Designing a minibinder against a ribosomal protein/NADH dehydrogenase domain

The target is a eukaryotic ribosomal protein/NADH dehydrogenase domain-containing protein, or possibly one domain of it.

Target sequence: MASKLALNAAVSELRFVLCQSSPSSAGTREFVSKSYEAIKKANPRLPVLIREAAGAEPSLFVRTAPQGVEKRLSLANLNAADVKKALESLAK

Starting binder sequence: GRRYASAASRLTPAEAAAFEARVRELAARLGLTVTARRDRYGDIYLSVRRGDRRLGAVALSSGLAVTDERIEWALELAEKGAEVEFFYSPEDQ

All structures here are computer models, and every effect on binding is predicted from them rather than measured.

Would you expect P90Y to help the starting binder engage the target? Yes, it should help. The binder's Pro90 sits in a loop and rests against target Ala56, while the tyrosine that replaces it finds no lasting partner. The contacts therefore do not explain the gain, though removing proline may let the loop settle more comfortably. This variant becomes the baseline, the best design so far, on which further swaps are made and judged.

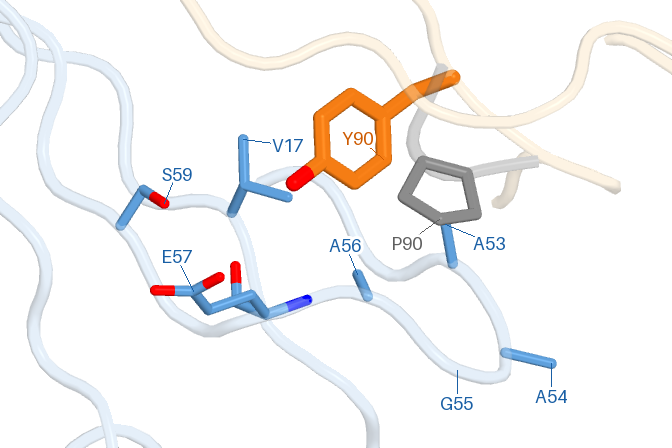
P90Y, with the old side chain gray, the new one orange, and target residues including Val17, Ala53 and Ala56 blue. In every panel, a dashed line is a polar contact in that particular model; some don't hold up in repeat predictions, and the text doesn't count them.

Do K80N and E85I render the binder less effective at binding the target? Yes, far less effective in the prediction, so the baseline stays. Lys80, in the binder's second helix, hydrogen-bonds to the backbone of target Ser33 and lies against target Glu37. Glu85, in the binder's fourth strand, pairs backbone to backbone with target Ile50 and Glu52. The variant cannot be placed reliably on the target. Asparagine may lack the reach and charge that suit lysine to an acidic neighbour, but either swap could be responsible.

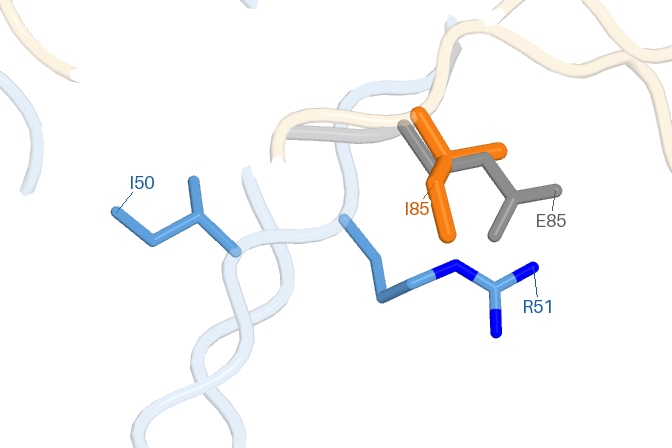
E85I beside target Ile50 and Arg51.

As we decide which designs to keep, should the variant with R70N and L77M bind worse than the baseline? No, it should bind better. Both positions lie in the binder's second helix. Asn70 still touches target Gln20 but gives up arginine's salt bridge to target Glu52, and binder Trp73 also loses touch with that glutamate. Where Leu77 meets only target Val32, however, Met77 reaches Ser33 and Tyr36 too. The longer, flexible side chain plausibly fits this target helix well enough to outweigh the losses, although it is not tested alone. Both swaps enter the baseline.

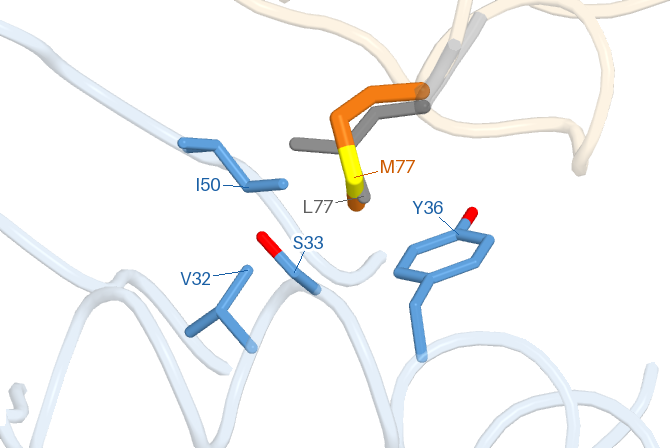
L77M with target Val32, Ser33, Tyr36 and Ile50.

Would you expect E83F and F86Y to help this binder engage the target? No, they should hinder engagement greatly, and neither is kept. In the binder's fourth strand, position 83 retains its backbone hydrogen bond with target Ile50, and position 86 still leans on target Glu52. These unchanged contacts leave the loss unexplained. An exposed phenylalanine or a poorly accommodated tyrosine hydroxyl could be costly, but both are guesses.

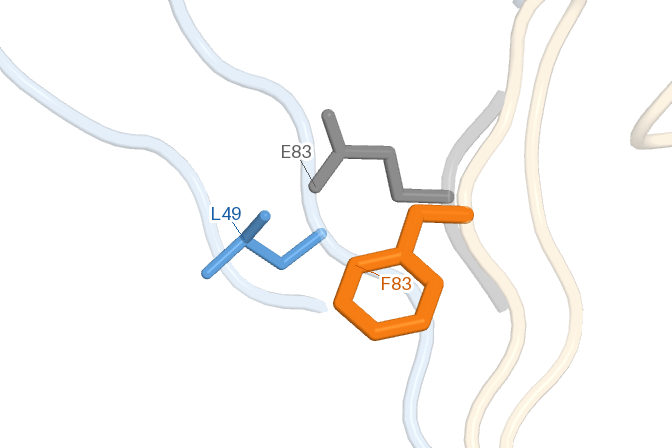
E83F beside target Leu49.

Do R2I and Y4D make the binder less effective? No, it is predicted to be about equally effective. These positions lie in a loop at the binder's amino terminus and have no persistent contact with the target before or after. That probably explains why such large changes in chemistry matter so little. The baseline keeps Arg2 and Tyr4.

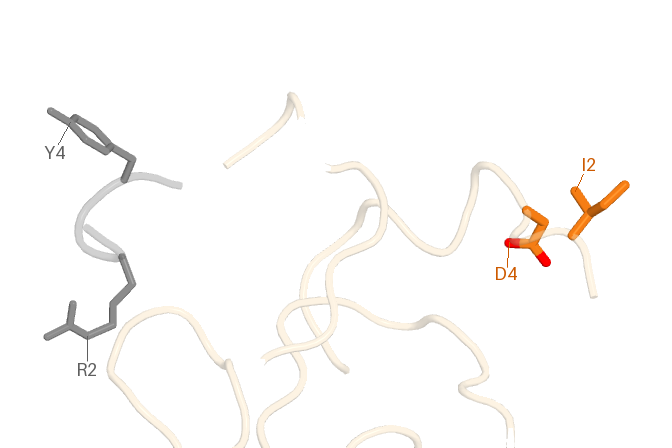
R2I and Y4D, with the old binder laid onto the new pose and no target residue close enough to draw.

Should the variant carrying G81A and A82Q bind worse than the baseline? Yes, it is expected to bind far worse, and we set it aside. This loop links the binder's second helix to its fourth strand. The backbone of Gly81 hydrogen-bonds to target Tyr36, and binder Ala82 nestles against the same residue. With the swaps, no trustworthy bound arrangement emerges. Glycine allows backbone angles that alanine resists, and glutamine needs more room than alanine, so either change might disturb a close-fitting turn.

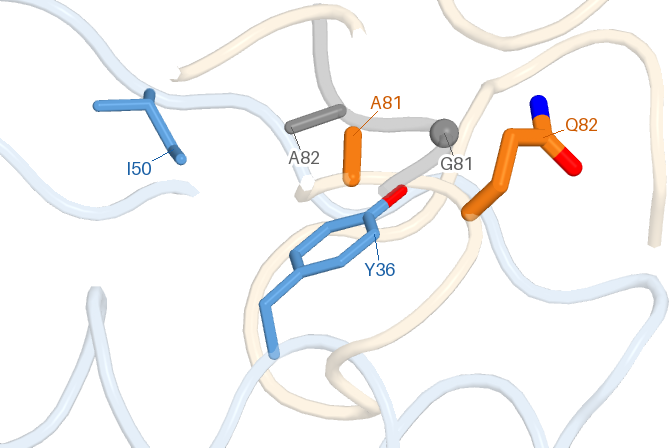
G81A and A82Q near target Tyr36 and Ile50, with the variant laid onto the earlier design's pose.

Would M77T, E85Y and Y90Q together help the binder engage? No, they should hinder it severely, and the baseline stands. Before the swaps, binder Met77 covers target Val32, Ser33 and Tyr36, binder Glu85 pairs with the target strand, and binder Tyr90 only grazes target Val17, Ala53 and Ala56. Afterwards the binder's placement is uncertain. Threonine is short, branched and less comfortable in a helix, which makes it a reasonable suspect, but its effect cannot be separated from the others.

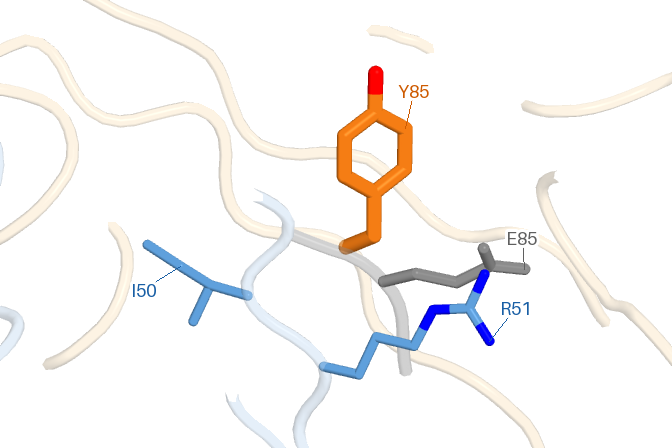
E85Y beside target Ile50 and Arg51.

Do G1Q and N70Q render the binder less effective? Yes, predicted binding is weaker, and both are dropped. Position 1, at the binder's tip, has no regular target partner in either form. At helix position 70, glutamine touches target Gln20 just as asparagine does. Lengthening the neutral amide brings no new interaction, but the contacts do not show why the pair does harm.

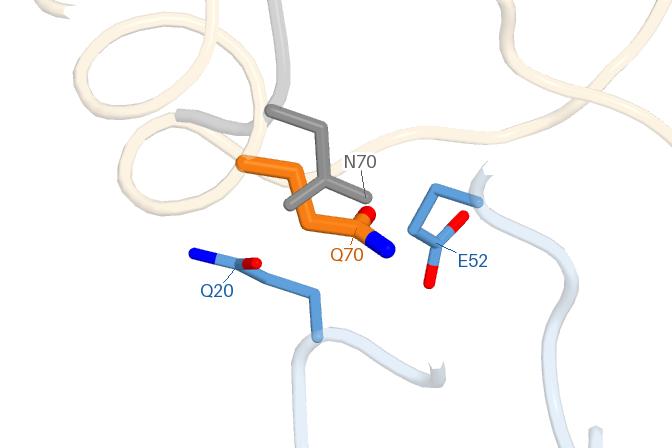
N70Q with target Gln20 and Glu52.

If we are choosing what to keep, should the variant with N70K, V84T and S89T bind worse than the baseline? No, it should bind better. Binder Lys70 keeps the contact with target Gln20 and restores a salt bridge to target Glu52, which a neutral amide cannot form. Thr84, similar in shape to valine and likewise suited to a strand, stays against target Ile50. Loop residue Thr89 only brushes target Ala53, as serine does, and binder Asp92 gains a contact with target Phe61. The charge pair is an appealing explanation, though it is not isolated. All three swaps join the baseline.

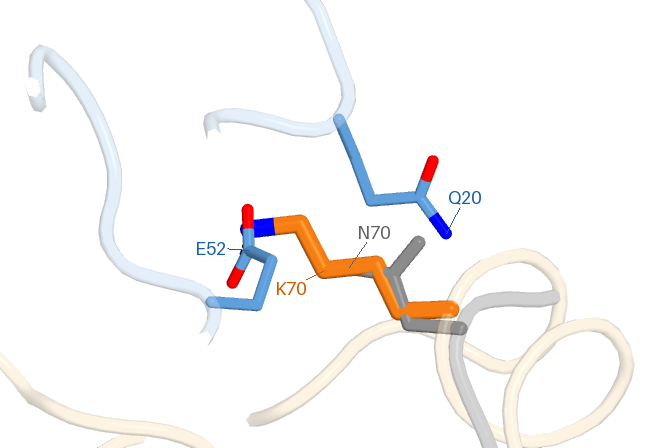
N70K with target Gln20 and Glu52.

Would you expect T84S and D92P to improve engagement? No, they should weaken it greatly, so neither goes forward. Binder Ser84 still meets target Ile50, and binder Pro92 still meets target Phe61. The binder's Trp73 and Glu85 even gain contacts, with target Leu18 and Arg51 respectively, so the contacts alone would mislead us. Serine may support the strand less well than threonine, or proline may strain the binder's tail.

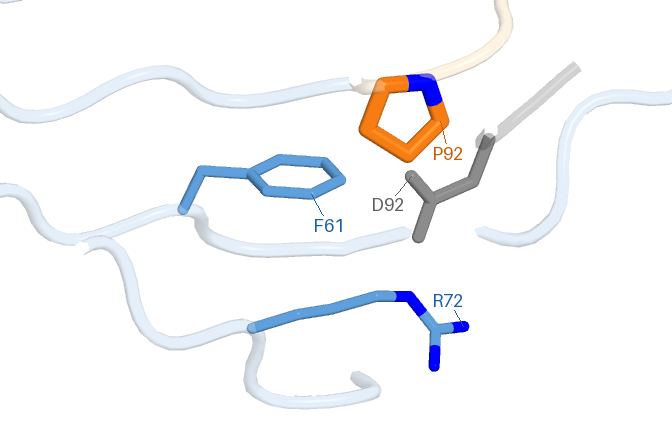
D92P with target Phe61 and Arg72.

Do Y45E and K80R leave the binder less effective? Yes, much less effective by prediction, and the baseline is unchanged. Arg80 preserves lysine's hydrogen bond to target Ser33 and its contact with target Glu37. Position 45, in the binder's second strand, has no sustained target contact either way. Elsewhere, binder Thr89 settles against target Ala53, while binder Tyr90 leaves target Val17, on which it rests in the baseline. These shifts hardly explain so large a loss. Replacing an aromatic ring with a charge might unsettle the binder's own fold, though arginine cannot be cleared.

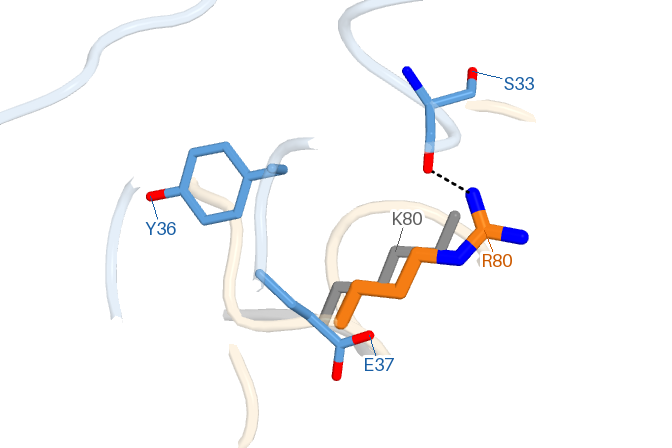
K80R with target Ser33, Tyr36 and Glu37.

Should we expect the T84Y and F86K variant to bind worse than the baseline? Yes, far worse in the model, and it is not kept. Binder Thr84 and Phe86 project from the same face of their strand, onto target Ile50 and Glu52 respectively. A lysine near that glutamate may sound attractive, yet the variant has no dependable docked position. Tyrosine may crowd a space that suits valine or threonine, and lysine may be a poor substitute for a broad nonpolar ring.

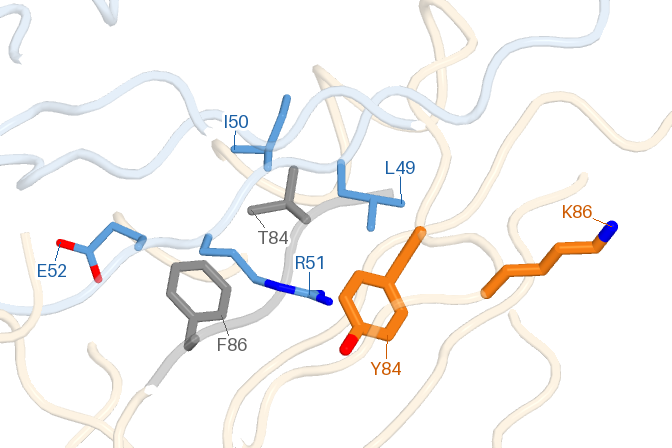
T84Y and F86K near target Leu49, Ile50, Arg51 and Glu52, with the variant laid onto the earlier design's pose.

Would E83S and Y88Q help this binder engage the target? No, predicted engagement seems unaffected. Binder Ser83 keeps the hydrogen bond with target Ile50, which runs between backbones and needs no glutamate side chain. In the binder's loop, Gln88 loses only tyrosine's faint touch on target Ala54, while elsewhere binder Trp73 picks up target Leu18. Neither original side chain appears essential, but with no clear gain the baseline stays.

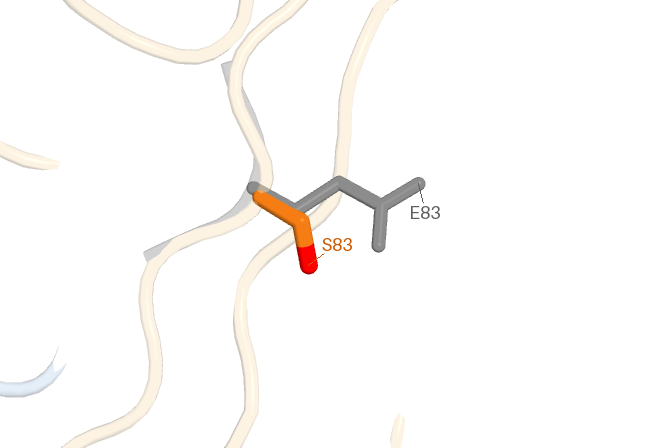
E83S, with no target residue near enough to draw.

Do W73M and Y90E render the binder less effective? Yes, it is predicted to be far less effective, and both are discarded. From the binder's helix, Trp73 spans target Gln20 and Ile50 and hydrogen-bonds to target Ser33, while binder Tyr90 lies on target Val17. The variant yields no convincing complex. Methionine has neither tryptophan's wide ring nor its hydrogen-bond donor, which could account for the loss, although the new charge at position 90 may contribute.

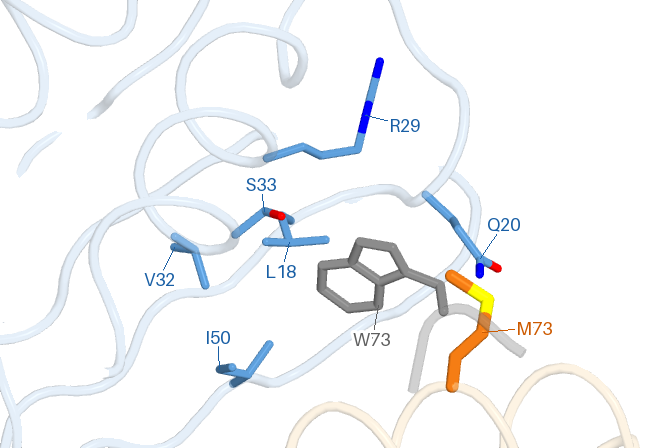
W73M among target Leu18, Gln20, Arg29, Val32, Ser33 and Ile50.

Should a variant combining K80S, Y90F and D92G bind worse than the baseline? Yes, it should bind far worse, so we leave it behind. Binder Ser80 loses lysine's hydrogen bond to target Ser33 and only skims target Tyr36 and Glu37. In the binder's tail, Phe90 and Gly92 no longer hold target Val17 and Phe61. Binder Trp73 gains target Leu18, evidently without making up the difference. Contact thins at every swapped site, so we cannot blame one alone.

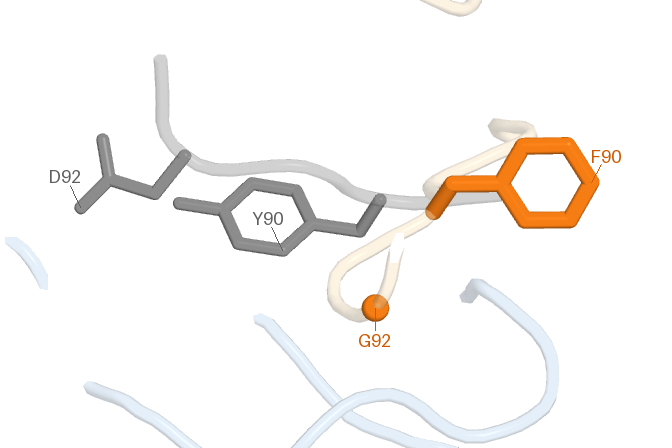
Y90F and D92G, with the old binder laid onto the new pose and no target residue close enough to draw.

Would you expect K70Y and F87V to help the binder engage? No, they should hinder it greatly, and the baseline holds. Binder Tyr70 touches target Gln20 but loses the salt bridge to target Glu52. In the binder's strand, Val87 keeps the backbone bond to that glutamate, but meets target Ala53 where phenylalanine lies against target Arg51. Binder Glu85 now touches that arginine instead. Aromatic rings often sit well against arginine, so losing the ring, the charge pair or both may explain the result.

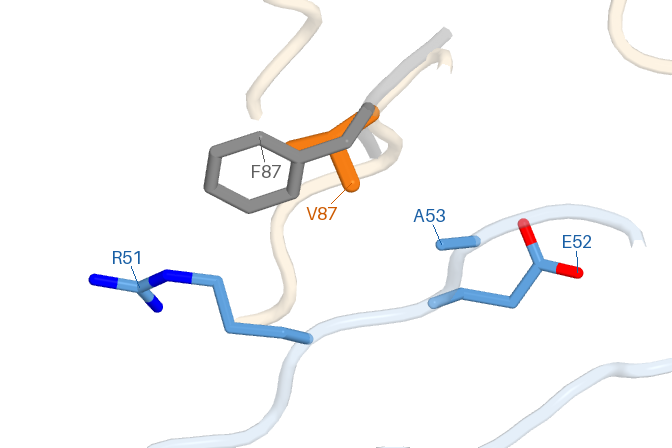
F87V with target Arg51, Glu52 and Ala53.

The best design overall comes from the ninth trial and differs from the start by R70K, L77M, V84T, S89T and P90Y. It is predicted to bind far better than the starting binder, and its interface is modelled with confidence.

Final binder sequence: GRRYASAASRLTPAEAAAFEARVRELAARLGLTVTARRDRYGDIYLSVRRGDRRLGAVALSSGLAVTDEKIEWALEMAEKGAETEFFYTYEDQ

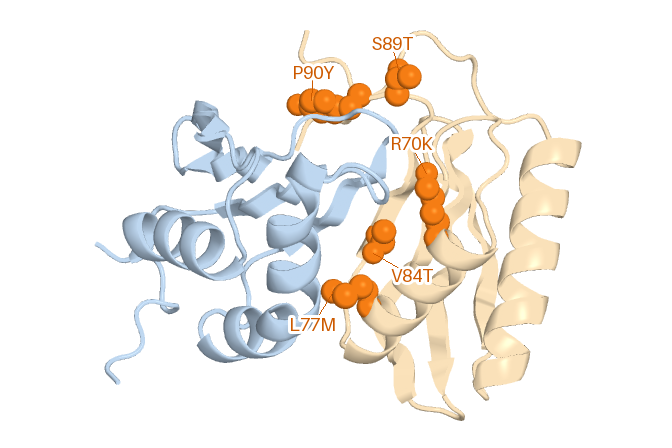
The whole final complex, with the target pale blue, the binder pale orange and the side chains that differ from the start as orange spheres.

What, then, does this target want? The predictions favor a binder that presents a strand and a helix joined by a compact turn. Binder positions 83, 85 and 87 pair through their backbones with target Ile50 and Glu52. The better designs have a small branched residue, valine or threonine, at 84, phenylalanines at 86 and 87, and Gly81 and Ala82 in the turn against target Tyr36.

Along the binder's helix, the predictions favor lysine at 70 beside target Glu52, although a design with asparagine there also does well. They favor tryptophan at 73 for its breadth and its hydrogen bond to target Ser33, flexible nonpolar methionine at 77 across target Val32, Ser33, Tyr36 and Ile50, and a long, positive lysine at 80 beside target Glu37. In the binder's tail, tyrosine is preferred to proline at 90. That is the only swap tested alone, so the other preferences are inferences from combinations.

The predictions argue against enlarging the turn, shortening binder residues 77 or 80, removing the rings at 73, 86 or 87, and straying far from valine's shape at 84. They also counsel care with swaps that seem harmless at the interface, since a variant can keep its contacts and still be predicted to bind much worse.